User: Here is the target, a bacterial NAD-dependent protein deacylase: MPPRGPTPRRFSYGPDLEHNRAIPPRRRSPMERPLERPLERPWERIVVLTGAGISRESGLETFRDGDGLWSRYAIEDVCTPHAFHRDPLLVDRFYNDRRAELWRVRPNDAHLALARLEHAARAGEWDGEILIVTQNIDDLHERAGSRNVVHMHGELLRVRCTACGATPDWQENCLPQTPCPICHRPALRPDVVWFGEIPLHMERIQAALDRCDRFVSIGTSGTVYPAAGFVAQVRDHADTLDINLEAPAVPTAFERSMVGAATRMVPRWVDEVLAG
And here is the starting minibinder, 71 residues long: MKIKDVYPDLGLSDEDYDRLEKLYKKFEKELGKEIDPIIFIYQLSFHIDVDGDGETKEAIKKAIKEANKDE

The two are predicted to dock like this:
């Protein structure tokens, strides 16, 4: 059976598809058929929002047991612009510690499954595209092989120069005196979103949500922003699914839920998508 | 506006809501401006959940425990 039918024309990461995609019936129908080339089949656009729960089984146990990160730091001392102004060494140490922990974590089967879906699209095995919008600042999606990833809260492996605006990749310790590799001023900060700052890439995220055929939220609560806002935005034009360890305590706008560990549920969901 | 008025169903005791309100006002004072309670809960949950819990209630409880550590 072909995928659900065509809606209005959609973009992909490759060449534009012109005037070219089903249930519930807020979409379009597939083809046909017959003497036409079937490569103009319905194109499926999926946006996946991921939160911290997708990384649950990636080796983060050191933050759960015993003397975790918050036994050494208070959140108000490390996650605001004012805190950075007040004690930049403390804040840089906090993010240096988190950056160093990336050595100890690995992509899990949920990250790998999302990458597998994107690979199937590139290989012509699935007529669709996937954009991952992640709240996470780790690089586990990328290490699993996903390329189409938007970090709405920034990245541990990136710094920003407050003097020249450069945002270079960064895998080492950063200190208050560390010079920017572009302008040489000692003005680097972690390229992560702090309290009071605006999430990154919101225009791209909004455009993708407006055009998606499916919206999936993984490892983040559907009752709070951003999942609650995004699902409300798309529910009239897209199928919506949340994947979480536990069922929501109160109703959400998601049509469907898969309850369980992301490492089990996400591969199952990807198998569904690939089977058609 | 109080967090409880926007999120009455977080599964928190009245005492925990009071502690959460204290933390909320502390961040507003630090930023020098009012923060929408929806944005505050979102950013708090994101920043405190470094261990991959993914649950808003547990992240909030962790934050409340930390904020009252020195009291």
């Amino acid at each position: 059976m072909p995928p659900r039918g065509p809606t209005p024309r959609r973009f992909s990461y490759g060449p534009d598809l012109e005037h070219n995609r089903a249930i519930p019936p807020r979409r379009r129908s597939p083809m046909e058929r017959p003497l036409e080339r079937p490569l103009e089949r319905p194109w499926e656009r999926i946006v996946v929002l991921t939160g911290a729960g997708i990384s649950r089984e990636s080796g983060l146990e050191t933050f759960r047991d015993g003397d975790g990160l918050w036994s050494r730091y208070a959140i108000e001392d490390v996650c605001t612009p004012h805190a950075f102004h007040r004690d930049p060494l403390l804040v840089d140490r906090f993010y240096n510690d988190r950056r160093a922990e990336l050595w100890r974590v690995r992509p899990n089967d949920a990250h790998l499954a999302l990458a597998r879906l994107e690979h199937a699209a590139r290989a012509g095995e699935w007529d669709g595209e996937i954009l991952i919008v992640t709240q996470n600042i780790d690089d586990l999606h990328e290490r699993a092989g996903s390329r189409n990833v938007v970090h709405m809260h920034g990245e541990l492996l990136r710094v920003r120069c407050t003097a020249c605006g450069a945002t270079p990749d960064w895998q080492e310790n950063c200190l208050p005196q560390t010079p920017c590799p572009i302008c040489h001023r000692p003005a680097l900060r972690p390229d992560v979103v702090w309290f009071g700052e605006i999430p990154l890439h919101m225009e791209r995220i909004q455009a993708a949500l407006d055009r998606c055929d499916r919206f999936v939220s993984i490892g983040t609560s559907g009752t709070v922003y951003p999942a609650a806002g995004f699902v409300a935005q798309v529910r009239d034009h897209a199928d919506t699914l949340d994947i979480n360890l536990e069922a929501p305590a109160v109703p959400t706008a998601f049509e469907r839920s898969m309850v369980g560990a992301a490492t089990r549920m996400v591969p199952r969901w990807v198998d569904e998508v690939l089977a058609g | 506006m109080k967090i409880k008025d926007v999120y009455p169903d977080l599964g928190l005791s009245d005492e925990d809501y009071d502690r959460l309100e204290k933390l909320y006002k502390k961040f507003e004072k630090e930023l020098g401006k009012e923060i929408d309670p929806i944005i505050f809960i979102y950013q708090l949950s994101f920043h405190i959940d470094v261990d991959g819990d993914g649950e808003t209630k547990e992240a909030i409880k962790k934050a409340i425990k930390e904020a009252n550590k020195d009291e």
Where does it sit?

Expert: Its second helix lies against target F195, H153 and Y225. Its first helix meets target E76 and T80, and the loop after the second reaches target F63 and R56. All structures and binding changes here come from computer predictions, not measurements.

User: The first design is E55N+T56A. Binder E55 sits near the like-charged target E246, and T56 grazes target S221 and V224. What happens?

Expert: Predicted binding is stronger, so this becomes the parent, the design that further changes build on. N55 hydrogen-bonds to target E246, while A56 rests on V224 and bonds to S221 through its backbone. Relieving charge repulsion may help, but neither change is tested alone.

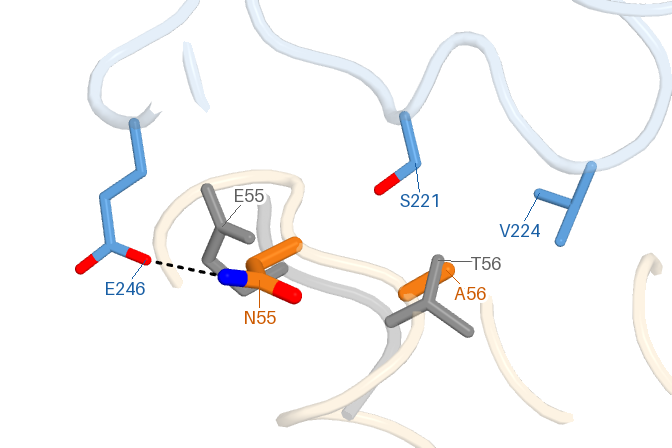
E55N+T56A beside target S221, V224 and E246, with old side chains gray, new ones orange and target residues blue. Only one of the repeated predictions is pictured each time, with dashes for its possible hydrogen bonds; only those that persist from model to model count as bonds in the text.

User: What about D53W? That loop aspartate forms a salt bridge with target R56 and touches L245.

Expert: Predicted affinity is much lower. The tryptophan lies against target G53, R56, G219 and L245, but that apparently cannot replace the charge pairing.

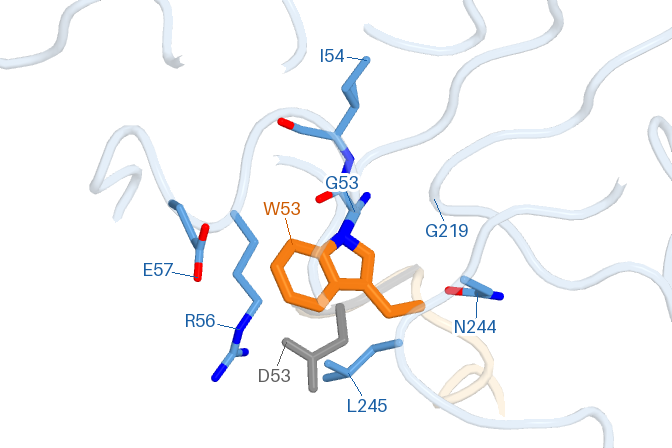
D53W near target G53, R56 and L245.

User: And I38Y, in the second helix, where isoleucine just brushes target T7 and Y225?

Expert: It is computed to be strongly unfavorable. The tyrosine packs against target Y225 and binder V50 loses target L69, which hardly explains so large a drop.

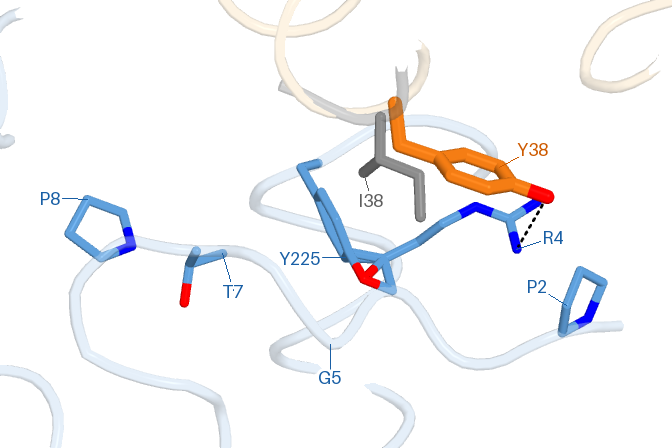
I38Y near target T7, P8 and Y225.

User: Next is F40M+K62Y. F40 rests on target F195, and K62, in the third helix, grazes target W70.

Expert: Predicted binding is far weaker. M40 still meets target F195 and Y62 reaches F63 and W70, but binder H47 and I48 lose hydrogen bonds to target V193 and W70. Either change could be responsible.

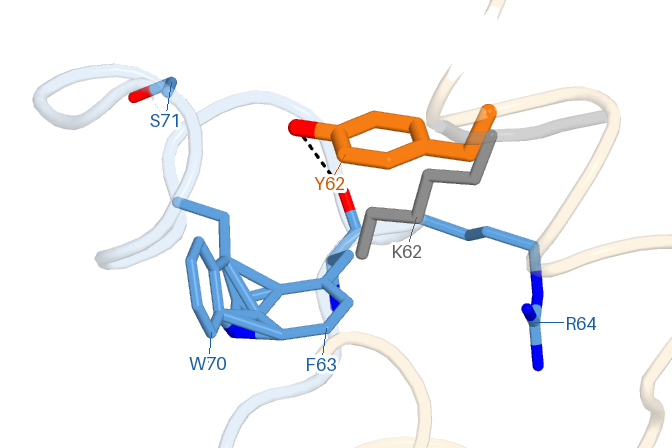
K62Y near target F63 and W70.

User: How does Y42S fare? This second-helix tyrosine hydrogen-bonds to target H153 and contacts P199, Y225 and P226.

Expert: Predicted affinity is higher, and S42 joins N55 and A56 in the parent. The serine bonds to the backbone of target Y225, as binder Y7 now does, and binder K33 bonds to that of target G196. A smaller side chain may let the binder settle closer.

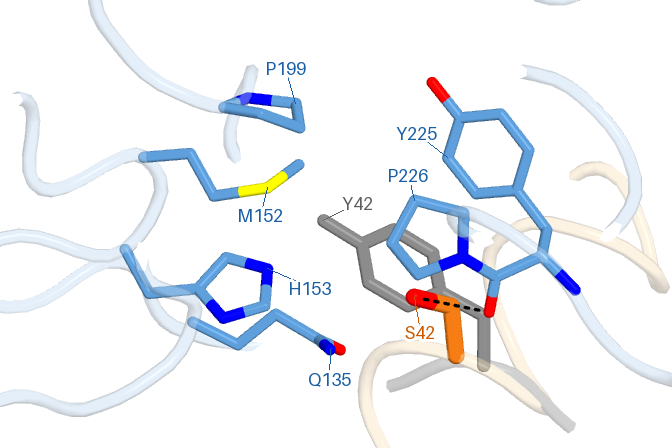
Y42S near target H153, Y225 and P226.

User: Then I38L+S42D? Both current residues touch target Y225, and S42 bonds to its backbone.

Expert: Predicted binding is about the same, so the parent stays. L38 adds contact with target P6, T7 and P8, and D42 bonds to Q135 and H153 instead. Position 42 may accept more than one small polar residue.

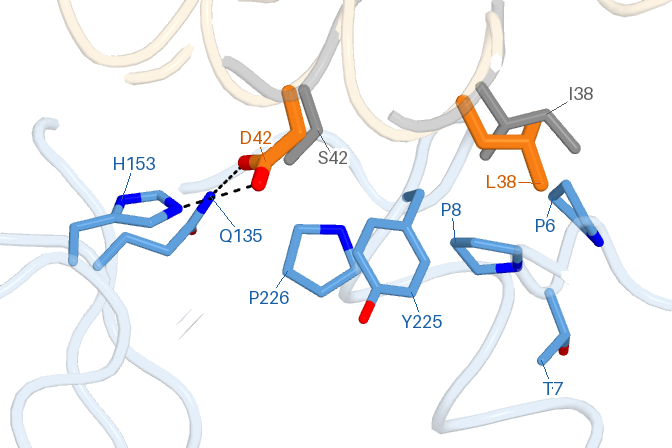
I38L+S42D near target P8, Q135, H153 and Y225.

User: What of A56H+K62V? A56 touches target V224 and bonds to S221, while K62 brushes target W70.

Expert: The pair is computed to be very unfavorable. H56 meets target T220, S221 and V224, and V62 meets F63, but binder D53 loses its salt bridge to target R56. Histidine may crowd the site, though the two effects cannot be separated.

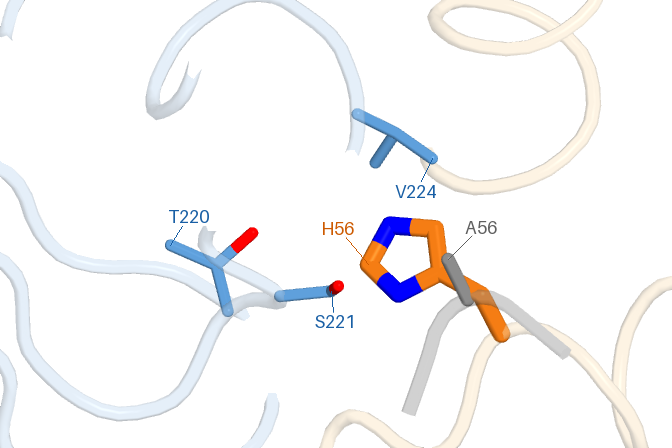
A56H near target T220, S221 and V224.

User: E30I changes a first-helix glutamate that bonds to target T80 and H82 and pairs with R86.

Expert: Predicted affinity is essentially unchanged. The isoleucine packs against target E76 and H82, so either the polar links add little or the packing compensates.

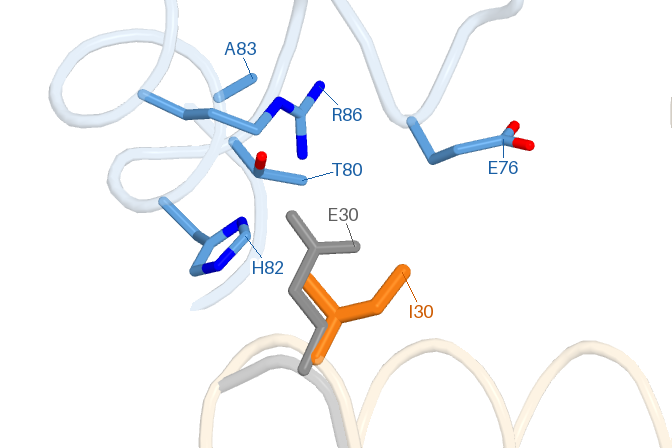
E30I near target E76, H82 and R86.

User: And K26Y+F27L, in the same helix? K26 pairs with target E76, and F27 lies on E76, T80 and F195.

Expert: Here predicted binding is weaker. Y26 touches target E76 without a salt bridge, and L27 keeps E76 and F195 but loses T80. Either the missing charge or the missing ring could matter.

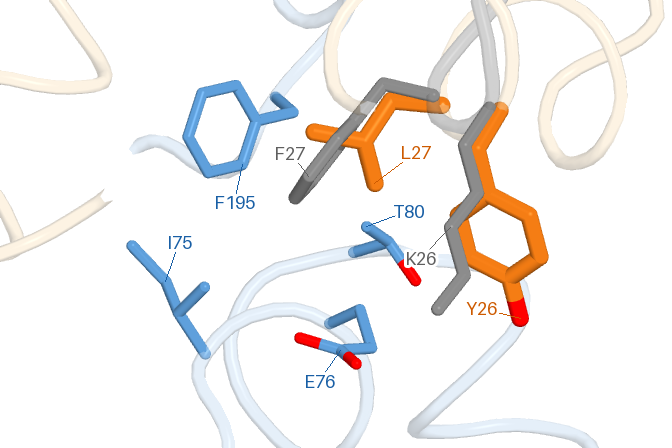
K26Y+F27L near target E76, T80 and F195.

User: What does D51N do? This loop aspartate contacts target L60 and F63.

Expert: It is computed to be neutral. The asparagine lies against target R64 instead, suggesting that charge is dispensable here.

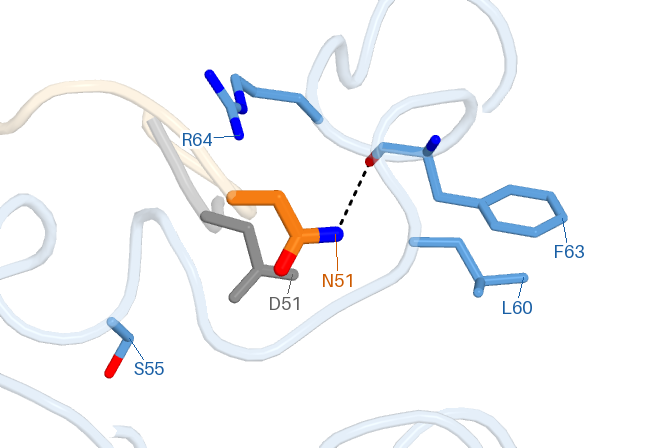
D51N near target L60, F63 and R64.

User: How about K62E, given the lysine's light contact with target W70?

Expert: Predicted affinity is lower. E62 makes no lasting target contact, binder D53 loses its salt bridge to target R56, and binder G54 loses a bond to target S221. The effect seems indirect, perhaps through the loop.

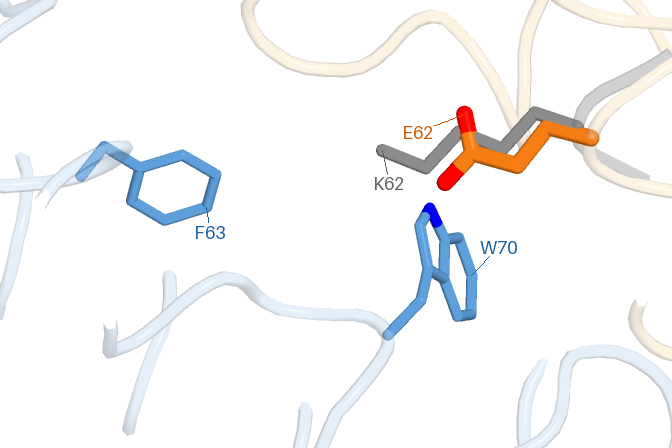
K62E near target F63 and W70.

User: And K26R, at the salt bridge with target E76?

Expert: Predicted binding holds about level. Arginine keeps the bridge, so either positive residue seems to serve.

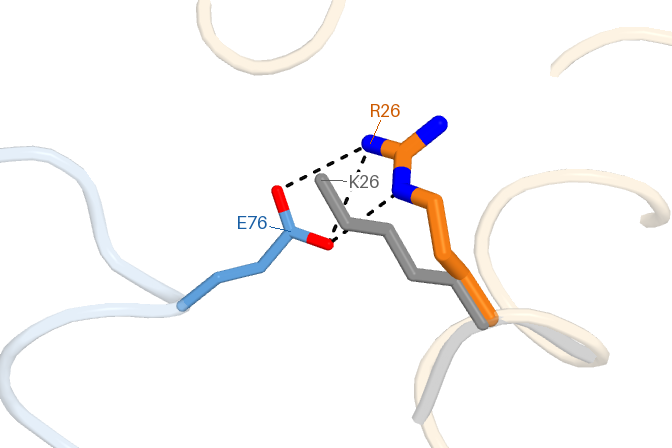
K26R beside target E76.

User: What if the change is K62W, again replacing the lysine that grazes target W70?

Expert: That is computed to be unfavorable. The tryptophan contacts target R64 and W70 and bonds to the R64 backbone, but binder G54 and A56 lose hydrogen bonds to target S221. The new contacts may come at the loop's expense.

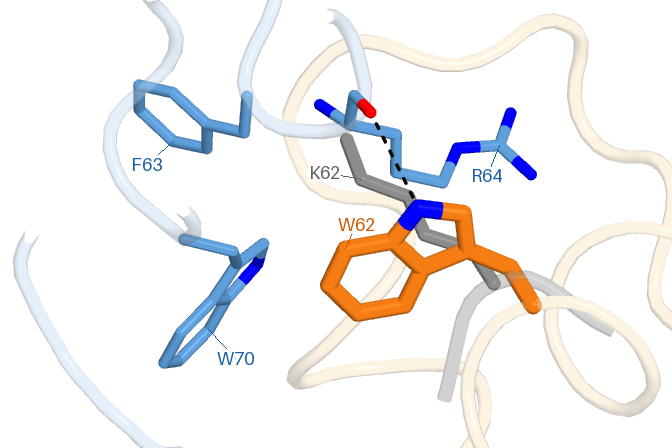
K62W near target R64 and W70.

User: Now E30T+H47V. E30 engages target T80, H82 and R86. H47, in the second helix, nestles among target I75, C79, W194 and F195 and bonds to the V193 backbone.

Expert: Predicted affinity is far lower, and the binder shifts position. T30 keeps only target H82. V47 touches target W70, I75, C79 and F195, but loses W194 and the V193 bond. Since E30I is tolerated, H47V is the likelier cause, though it is not isolated.

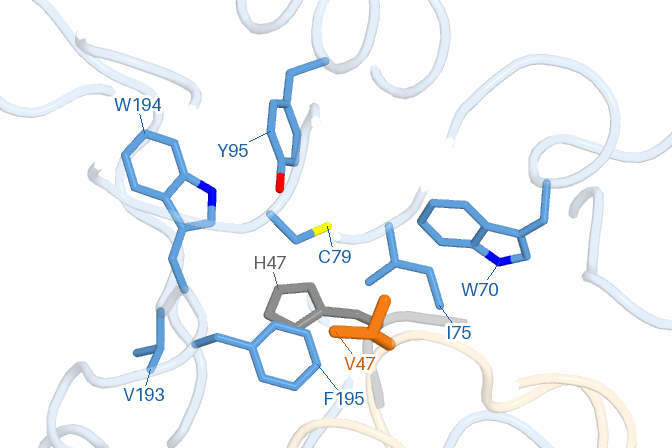
H47V near target I75, C79, V193, W194 and F195.

User: And I38W+D53E? I38 rests on target Y225, while D53 pairs with target R56 and R64 and touches L245.

Expert: Predicted binding is little changed. W38 stays on target Y225, and E53 keeps the R56 bridge, supporting a role for negative charge. Bulk alone therefore seems a poor explanation for the I38Y result.

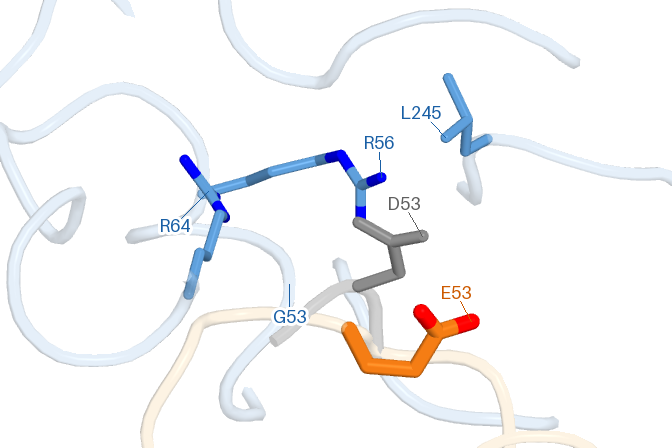
D53E near target R56, R64 and L245.

User: Which design is best overall?

Expert: E55N+T56A+Y42S, with stronger predicted binding than the start and a confidently modelled interface: MKIKDVYPDLGLSDEDYDRLEKLYKKFEKELGKEIDPIIFISQLSFHIDVDGDGNAKEAIKKAIKEANKDE

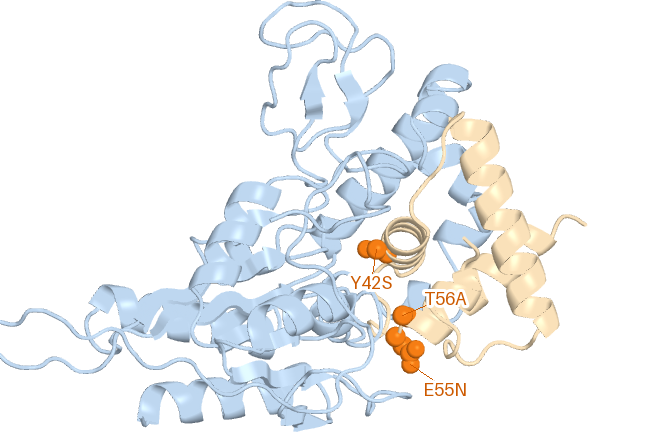
The final complex, with the target pale blue, the binder pale orange and changed side chains as orange spheres.

User: So what does this target want from a binder?

Expert: The predictions favor hydrophobic binder residues at 27, 31, 40 and 44 around target F195, with H47 supplying both packing and a hydrogen bond to target V193. They favor a small polar residue at 42, an acid at 53 facing target R56, and the N55 and A56 pair near target E246 and S221. Lysine or arginine suits 26, opposite target E76, while 30 and 51 show some tolerance.

They argue against tyrosine at 38 or 42, tryptophan at 53, and replacing K62, since every design that does so has lower predicted affinity. Extra contacts alone do not ensure stronger predicted binding.